How can a binder grip a surface where acidic side chains and exposed loop backbone lie beside a hydrophobic patch? That was the problem posed by this site on a DUF1877 family protein from Paenibacillaceae, and the candidates were a ranked series of nanobody variants. Every structure and outcome here came from computed predictions of the interface, not from binding measurements.

The target sequence was: MSSEMINSSYYVGFEGEPELTLIYENLNDRYELRLWNGYFETLLDCMFEQVTDQSGILYEYSIYEGWYEESPWEIKNIKEAIQLFKSFDATKLTEDRVKVSKNIIATLPALASDIVTFLEQAITNGNRVFIVYE

The starting nanobody was: EVQLLESGGGEVQPGGSLRLSCAASGFTFSRHIMSWYRQAPGKQREWVSMIYAGGNTEYAESVKGRFTISRDNAKNTLYLQMSSLRAEDTAVYYCAKSRGGSILVSGNYWGQGTLVTVKP

A model of the two together, with the target as the first chain:
Amino acid sequence: MSSEMINSSYYVGFEGEPELTLIYENLNDRYELRLWNGYFETLLDCMFEQVTDQSGILYEYSIYEGWYEESPWEIKNIKEAIQLFKSFDATKLTEDRVKVSKNIIATLPALASDIVTFLEQAITNGNRVFIVYE
Amino acid sequence: EVQLLESGGGEVQPGGSLRLSCAASGFTFSRHIMSWYRQAPGKQREWVSMIYAGGNTEYAESVKGRFTISRDNAKNTLYLQMSSLRAEDTAVYYCAKSRGGSILVSGNYWGQGTLVTVKP
């Protein structure tokens, strides 16, 4: 895997739209995954119907708190977040949702995978991860 | 409390034009993706168009080139300018919002709808 301090590829084409950033730091380096907030929230909405217990990121999203109320917001259970994004299954989307924005929907599996990789790298290094919402 | 109130529906001849409006309140309108959906008699509700918080737009293929979505963030109002109307555009049109910037309209944030009838 290539090492990048800032990955903003999921924001290209959304200039002027709300941005969300995942961040972790080690001793000398800062790592950022910058994405269009709509991608993040679309992923969360897709997974919302797929879990029986809502905790962590999904819970805070559901009540519009967490990073909406205080940014940066720490992901306290990174392993739980990893399992959440691993659970994304594009085949469970209804036909209407898939038709609405085919290009956006088609991007979600790669984004979910890259979020998992980002979080796994943070855990391997013993780093804390934060969500920044602007 | 989220409220979405559509208006501007009515009866029009083929080839005619209508402008729909949706007055929104109870949320930060300028930060949300807004959408139009429609439901023809006996059919499932279908997506028509959406407009992003920053103003970018997307259209269903069936309306592209004929419909224009727009928003006025200062007035918390969403618009749909419809032109070159056809019989198949007859439907109840619904304004919709996502929870935030999500493109999915989950959580039942819909207006009551406004009827558009295109008659011969």

Numbering ran sequentially along each chain, not by an antibody scheme. Each variant was built on, and compared with, the best design so far, called the template.

The first variant was Ala53→Tyr/Ser102→Lys. In CDR2, Ala53 touched target Pro18 and hydrogen-bonded through its backbone to Glu17; in CDR3, Ser102 bonded to target Glu41 and Asp45. The pair was strongly disfavored by the calculation. No reliable binding pose emerged, perhaps because one or both larger side chains lacked room.

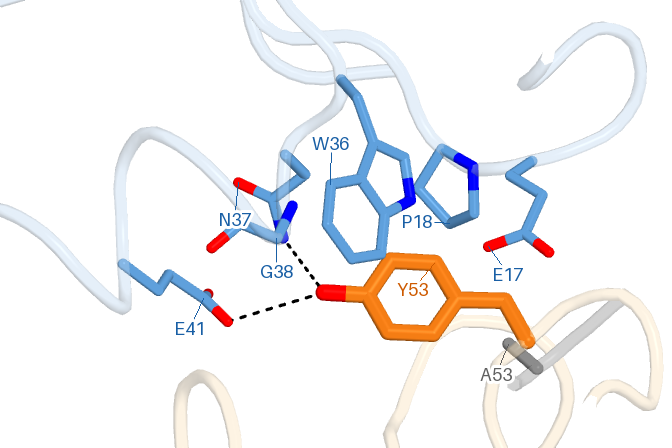
Ala53→Tyr, with the old side chain gray, the new one orange, and target residues including Glu17 and Pro18 blue. Here and below, any dashes link polar atoms that lie close in one sampled model; the text follows the consensus of the predictions, so the two can differ.

Arg31→Gly removed a CDR1 side chain at a position that hydrogen-bonded to target Tyr133 and the Glu134 backbone. Predicted binding was essentially unchanged. Glycine made no lasting contact, so those bonds seemed dispensable, though the template kept arginine.

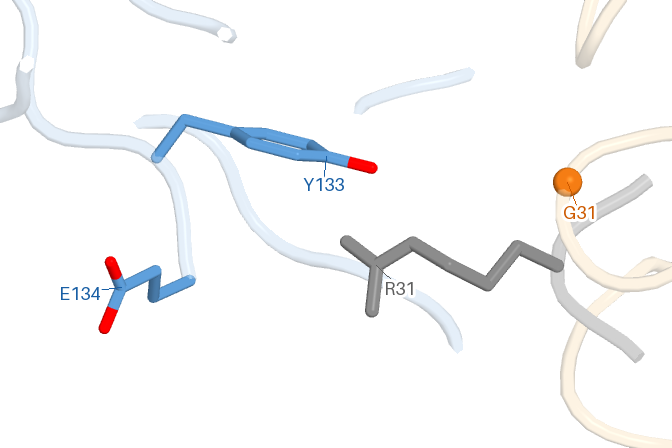
Arg31→Gly beside target Tyr133 and Glu134.

Arg99→Pro/Ile103→Trp altered CDR3, where Arg99 rested against target Tyr61 and Ile103 against target Thr42, Ile104 and Ile105. This variant was expected to be a much weaker binder. It could not be placed with confidence; proline may have distorted the loop, or tryptophan overfilled its site.

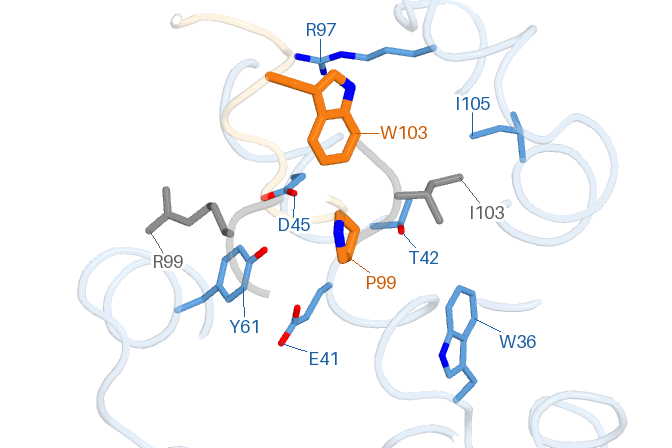
Arg99→Pro/Ile103→Trp laid onto the template's pose, near target Trp36, Thr42 and Tyr61.

Ile103→Leu moved just one branch of that same hydrophobic side chain. It was predicted to strengthen binding, and entered the template. Leucine lay against target Trp36 and Ile104, kept a backbone bond to Thr42, and paired its backbone with that of target Lys99. Binder Ser102 and Leu104 also gained backbone bonds to that lysine, suggesting that the new shape let the loop settle more closely.

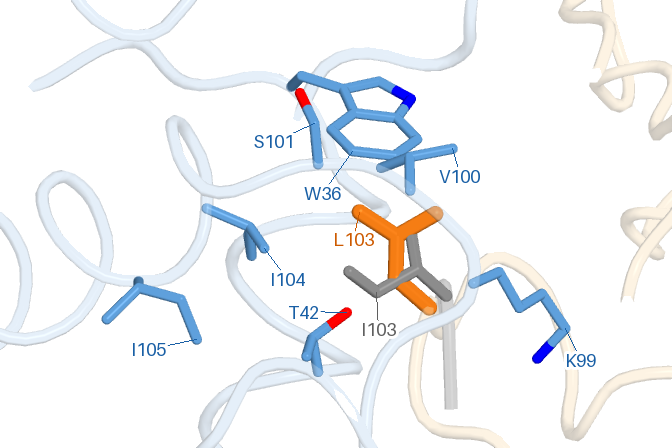
Ile103→Leu among target Trp36, Thr42, Lys99 and Ile104.

Gly101→Asp added a carboxylate where the binder had offered only a backbone bond to target Glu41. The calculation favored it, and it was carried forward. Aspartate kept that bond, touched target Gly38 and hydrogen-bonded to Asn37, while binder Asn56 gained a bond to the target's Glu15 backbone. These gains apparently outweighed repulsion from nearby Glu41.

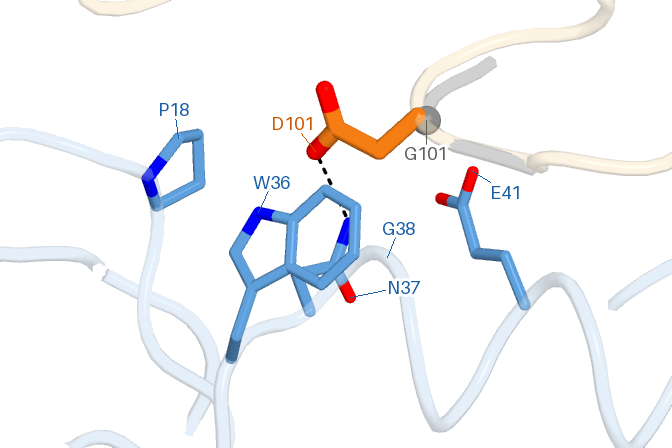
Gly101→Asp near target Asn37, Gly38 and Glu41.

Tyr52→Asn replaced a CDR2 ring nestled against target Phe14, Glu17 and Trp36. It was predicted to weaken binding greatly. No dependable pose remained, probably because a small amide could not replace the broad aromatic surface.

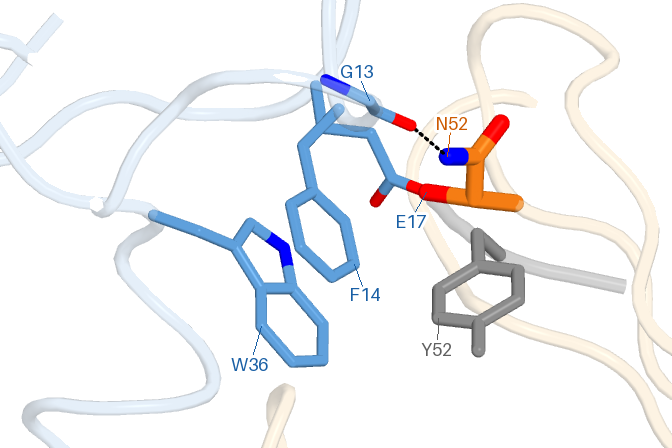
Tyr52→Asn beside target Phe14, Glu17 and Trp36.

In Arg99→Lys/Asp101→Gly, the arginine had by now formed a salt bridge with target Asp45, and the aspartate held target Asn37. The variant was disfavored by the calculation. Lysine preserved the bridge, but glycine lost Asn37, and binder Asn56 lost bonds to target Glu15 and Glu17. Given the earlier single substitution at 101, glycine was the likelier cause.

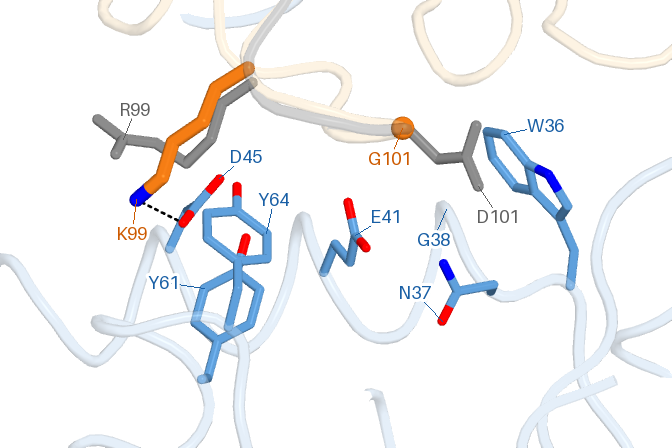
Arg99→Lys/Asp101→Gly with target Asn37, Glu41 and Asp45.

Ser98→Tyr enlarged a CDR3 residue that only grazed target Lys99. A much weaker binder was expected. Tyrosine merely brushed target Val100, while CDR2 lost contacts with target Glu15, Glu17 and Pro18, so the ring may have disturbed how the loops sat.

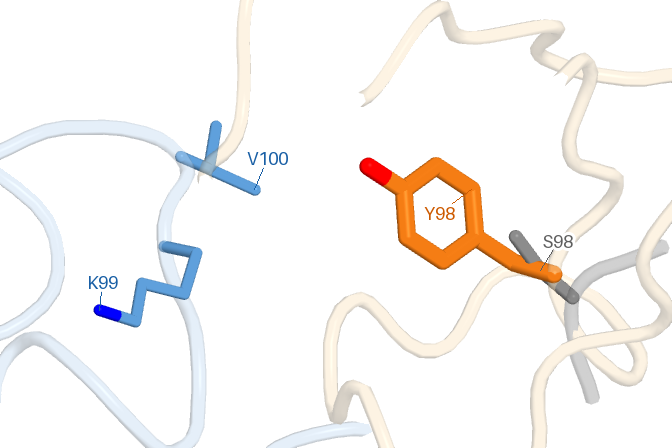
Ser98→Tyr near target Lys99 and Val100.

Met50→Arg/Asp101→His changed a CDR2 methionine lying against target Lys99 and Val100, together with the aspartate bonded to target Asn37. The combination was predicted to weaken binding. Arginine made only glancing contact; histidine kept the Asn37 bond and reached target Pro18, but two CDR3 backbone bonds to target Lys99 disappeared. Positive charge near that lysine or bulk at 101 could have been responsible.

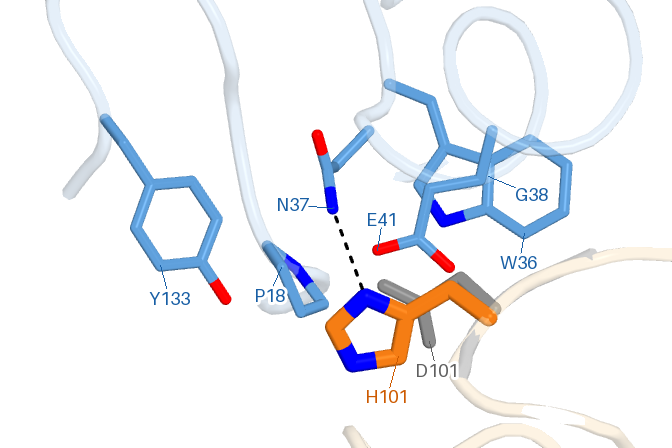
Asp101→His near target Pro18, Asn37 and Glu41.

Asp101→Phe exchanged the same aspartate, beside target Asn37 and Gly38, for a nonpolar ring. The calculation disfavored it heavily. Phenylalanine touched target Pro18 but gave up both those contacts, and CDR2 lost hydrogen bonds too. The position appeared to suit a compact polar group.

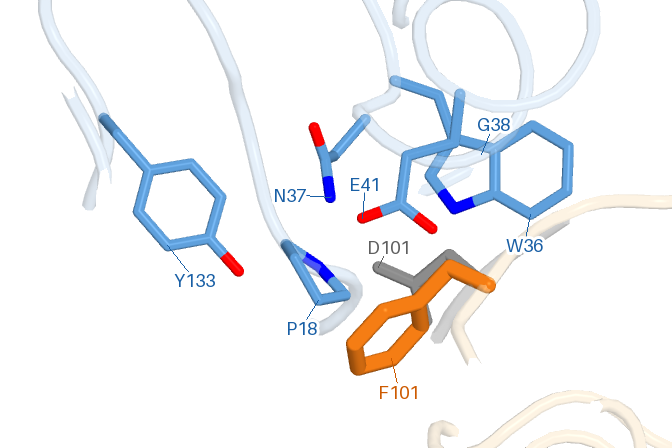
Asp101→Phe beside target Pro18, Asn37 and Gly38.

Asn56→Ser shortened a CDR2 residue that bonded to target Glu17 and the Glu15 backbone. This was expected to be a weaker binder. Serine held no persistent contact, and binder Ala53 and Gly55 lost backbone bonds to Glu17, suggesting that the amide supported a wider network.

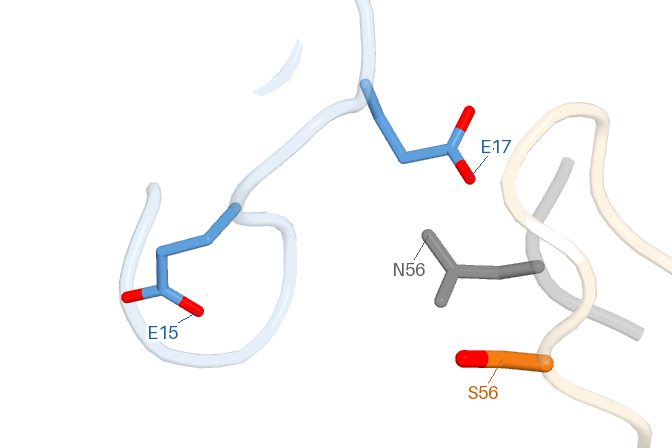
Asn56→Ser with target Glu15 and Glu17.

Gly54→Arg put a positive charge on a residue whose backbone bonded to target Glu17. Binding was predicted to weaken. Arginine did form a salt bridge with target Glu15, but binder Ala53, Gly55 and Asn56 each lost a contact. The new ion pair apparently did not repay that disruption.

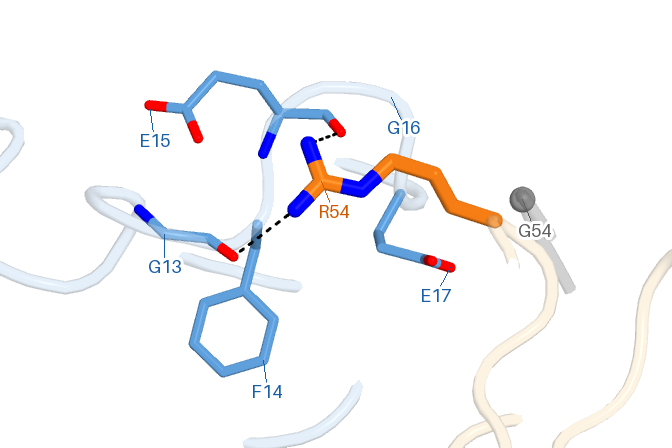
Gly54→Arg beside target Glu15 and Glu17.

Ser106→Ile replaced a CDR3 serine hydrogen-bonded to target Glu49. The substitution was disfavored by the calculation. Isoleucine only skimmed target Glu49 and Arg97, and the likely cost was leaving a carboxylate without its hydroxyl partner.

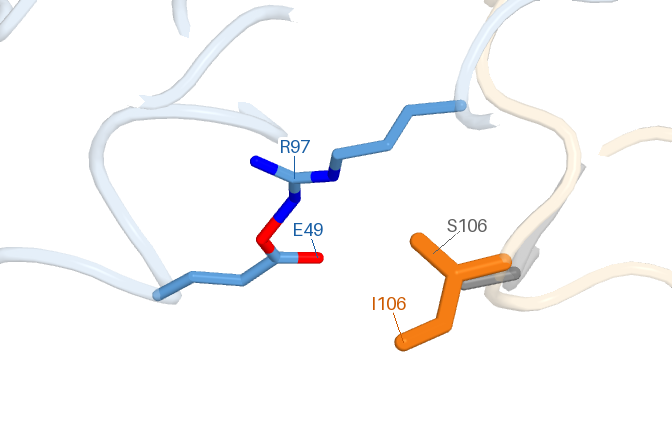
Ser106→Ile near target Glu49 and Arg97.

Ser102→Asn/Leu103→Tyr enlarged both the serine bonded to target Asp45 and the leucine against target Trp36 and Ile104. It was predicted to weaken binding sharply. Those contacts survived, but the pose shifted and position 103 lost its backbone bonds to target Thr42 and Lys99. Crowding was plausible, although neither substitution was tested alone.

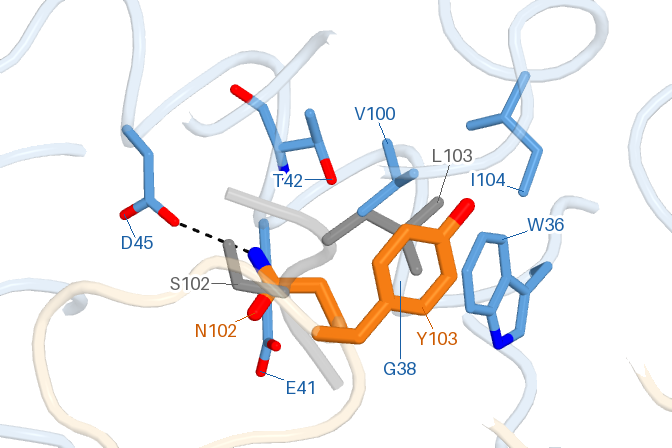
Ser102→Asn/Leu103→Tyr among target Trp36, Thr42, Asp45 and Ile104.

Asn56→Gly removed the amide that engaged target Glu15 and Glu17. The calculation disfavored this variant. Glycine scarcely reached Glu17, and binder Gly55 lost its bond there. As with serine, asparagine's reach and bonding groups seemed to be missed.

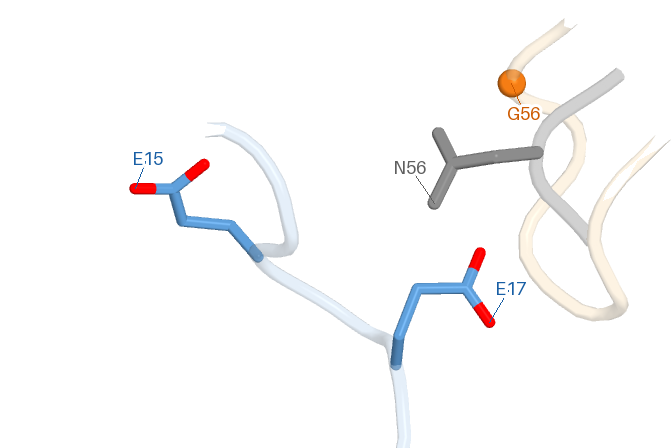
Asn56→Gly with target Glu15 and Glu17.

Ser102→Gly trimmed the residue that leaned on target Glu41 and bonded to Asp45 and Lys99. The result was expected to be a weaker binder. Glycine made only a backbone bond to Glu41; losing the hydroxyl, and perhaps loosening the loop, probably explained the decline.

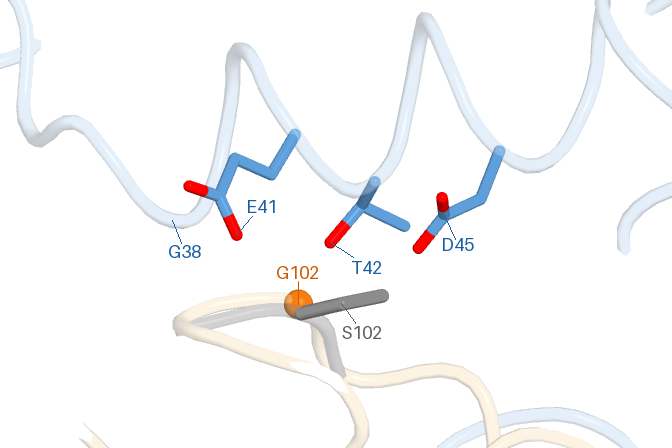
Ser102→Gly beside target Glu41 and Asp45.

Ala53→Thr/Asn108→Leu changed the alanine touching target Glu17 and Pro18, and a CDR3 asparagine hydrogen-bonded to target Lys99. The pair was predicted to strengthen binding, and both were kept. Threonine retained only the backbone bond to Glu17, and leucine had no stable target contact, so local contacts did not explain the gain. Elsewhere, binder Glu58 newly engaged target Ser101 and Lys102, hinting at an indirect effect that neither substitution could claim alone.

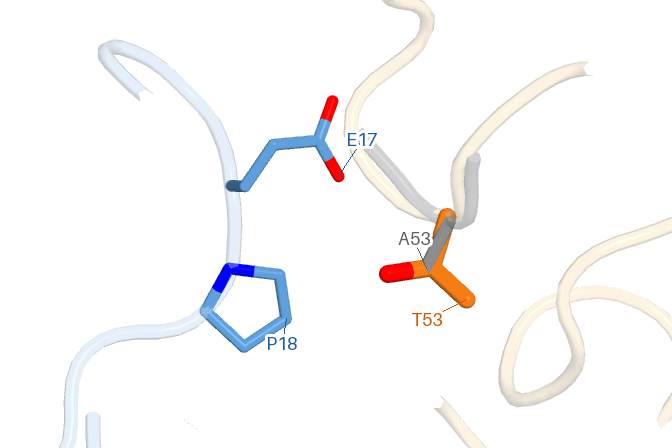
Ala53→Thr near target Glu17 and Pro18.

The best design overall therefore carried Ala53→Thr/Gly101→Asp/Ile103→Leu/Asn108→Leu. Its interface was modelled with confidence, and it was expected to be a much stronger binder than the start.

Its sequence was: EVQLLESGGGEVQPGGSLRLSCAASGFTFSRHIMSWYRQAPGKQREWVSMIYTGGNTEYAESVKGRFTISRDNAKNTLYLQMSSLRAEDTAVYYCAKSRGDSLLVSGLYWGQGTLVTVKP

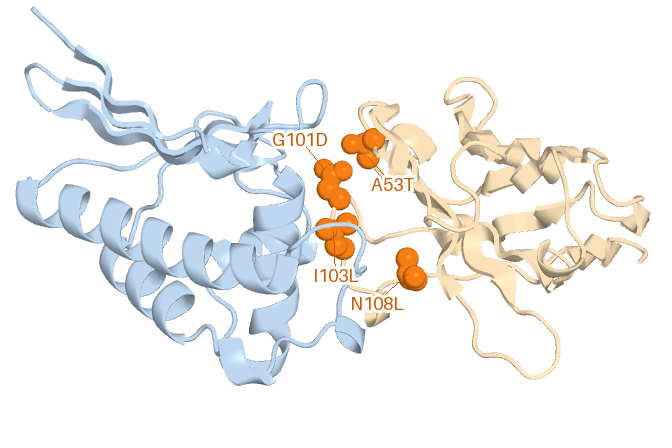
The final complex, with the target pale blue, the binder pale orange, and side chains differing from the start as orange spheres.

What, then, did this target want? The predictions favored a fitted hydrophobic center on target Trp36, supplied by the binder's aromatic Tyr52 and a leucine at 103. Around it they favored short polar side chains: Asn56 for target Glu15 and Glu17, Asp101 for target Asn37, Ser102 for target Asp45, and Ser106, which had bonded to target Glu49 in an earlier template. Backbone bonds ran from CDR2 to target Glu17, with glycine preferred over arginine at binder position 54, and from CDR3 to target Glu41, Thr42 and Lys99. Binder Thr53 and Leu108 were supported only as a pair, while Arg31 mattered little.

The predictions argued against shrinking binder residues 52, 56 or 102, and against tyrosine at 98 or phenylalanine at 101. Large rings at 103 also fared poorly, though only tested alongside other substitutions. Nor did adding positive charge beside this acidic site help in any variant: the calculation appeared to favor fit and intact hydrogen bonds over simple charge matching.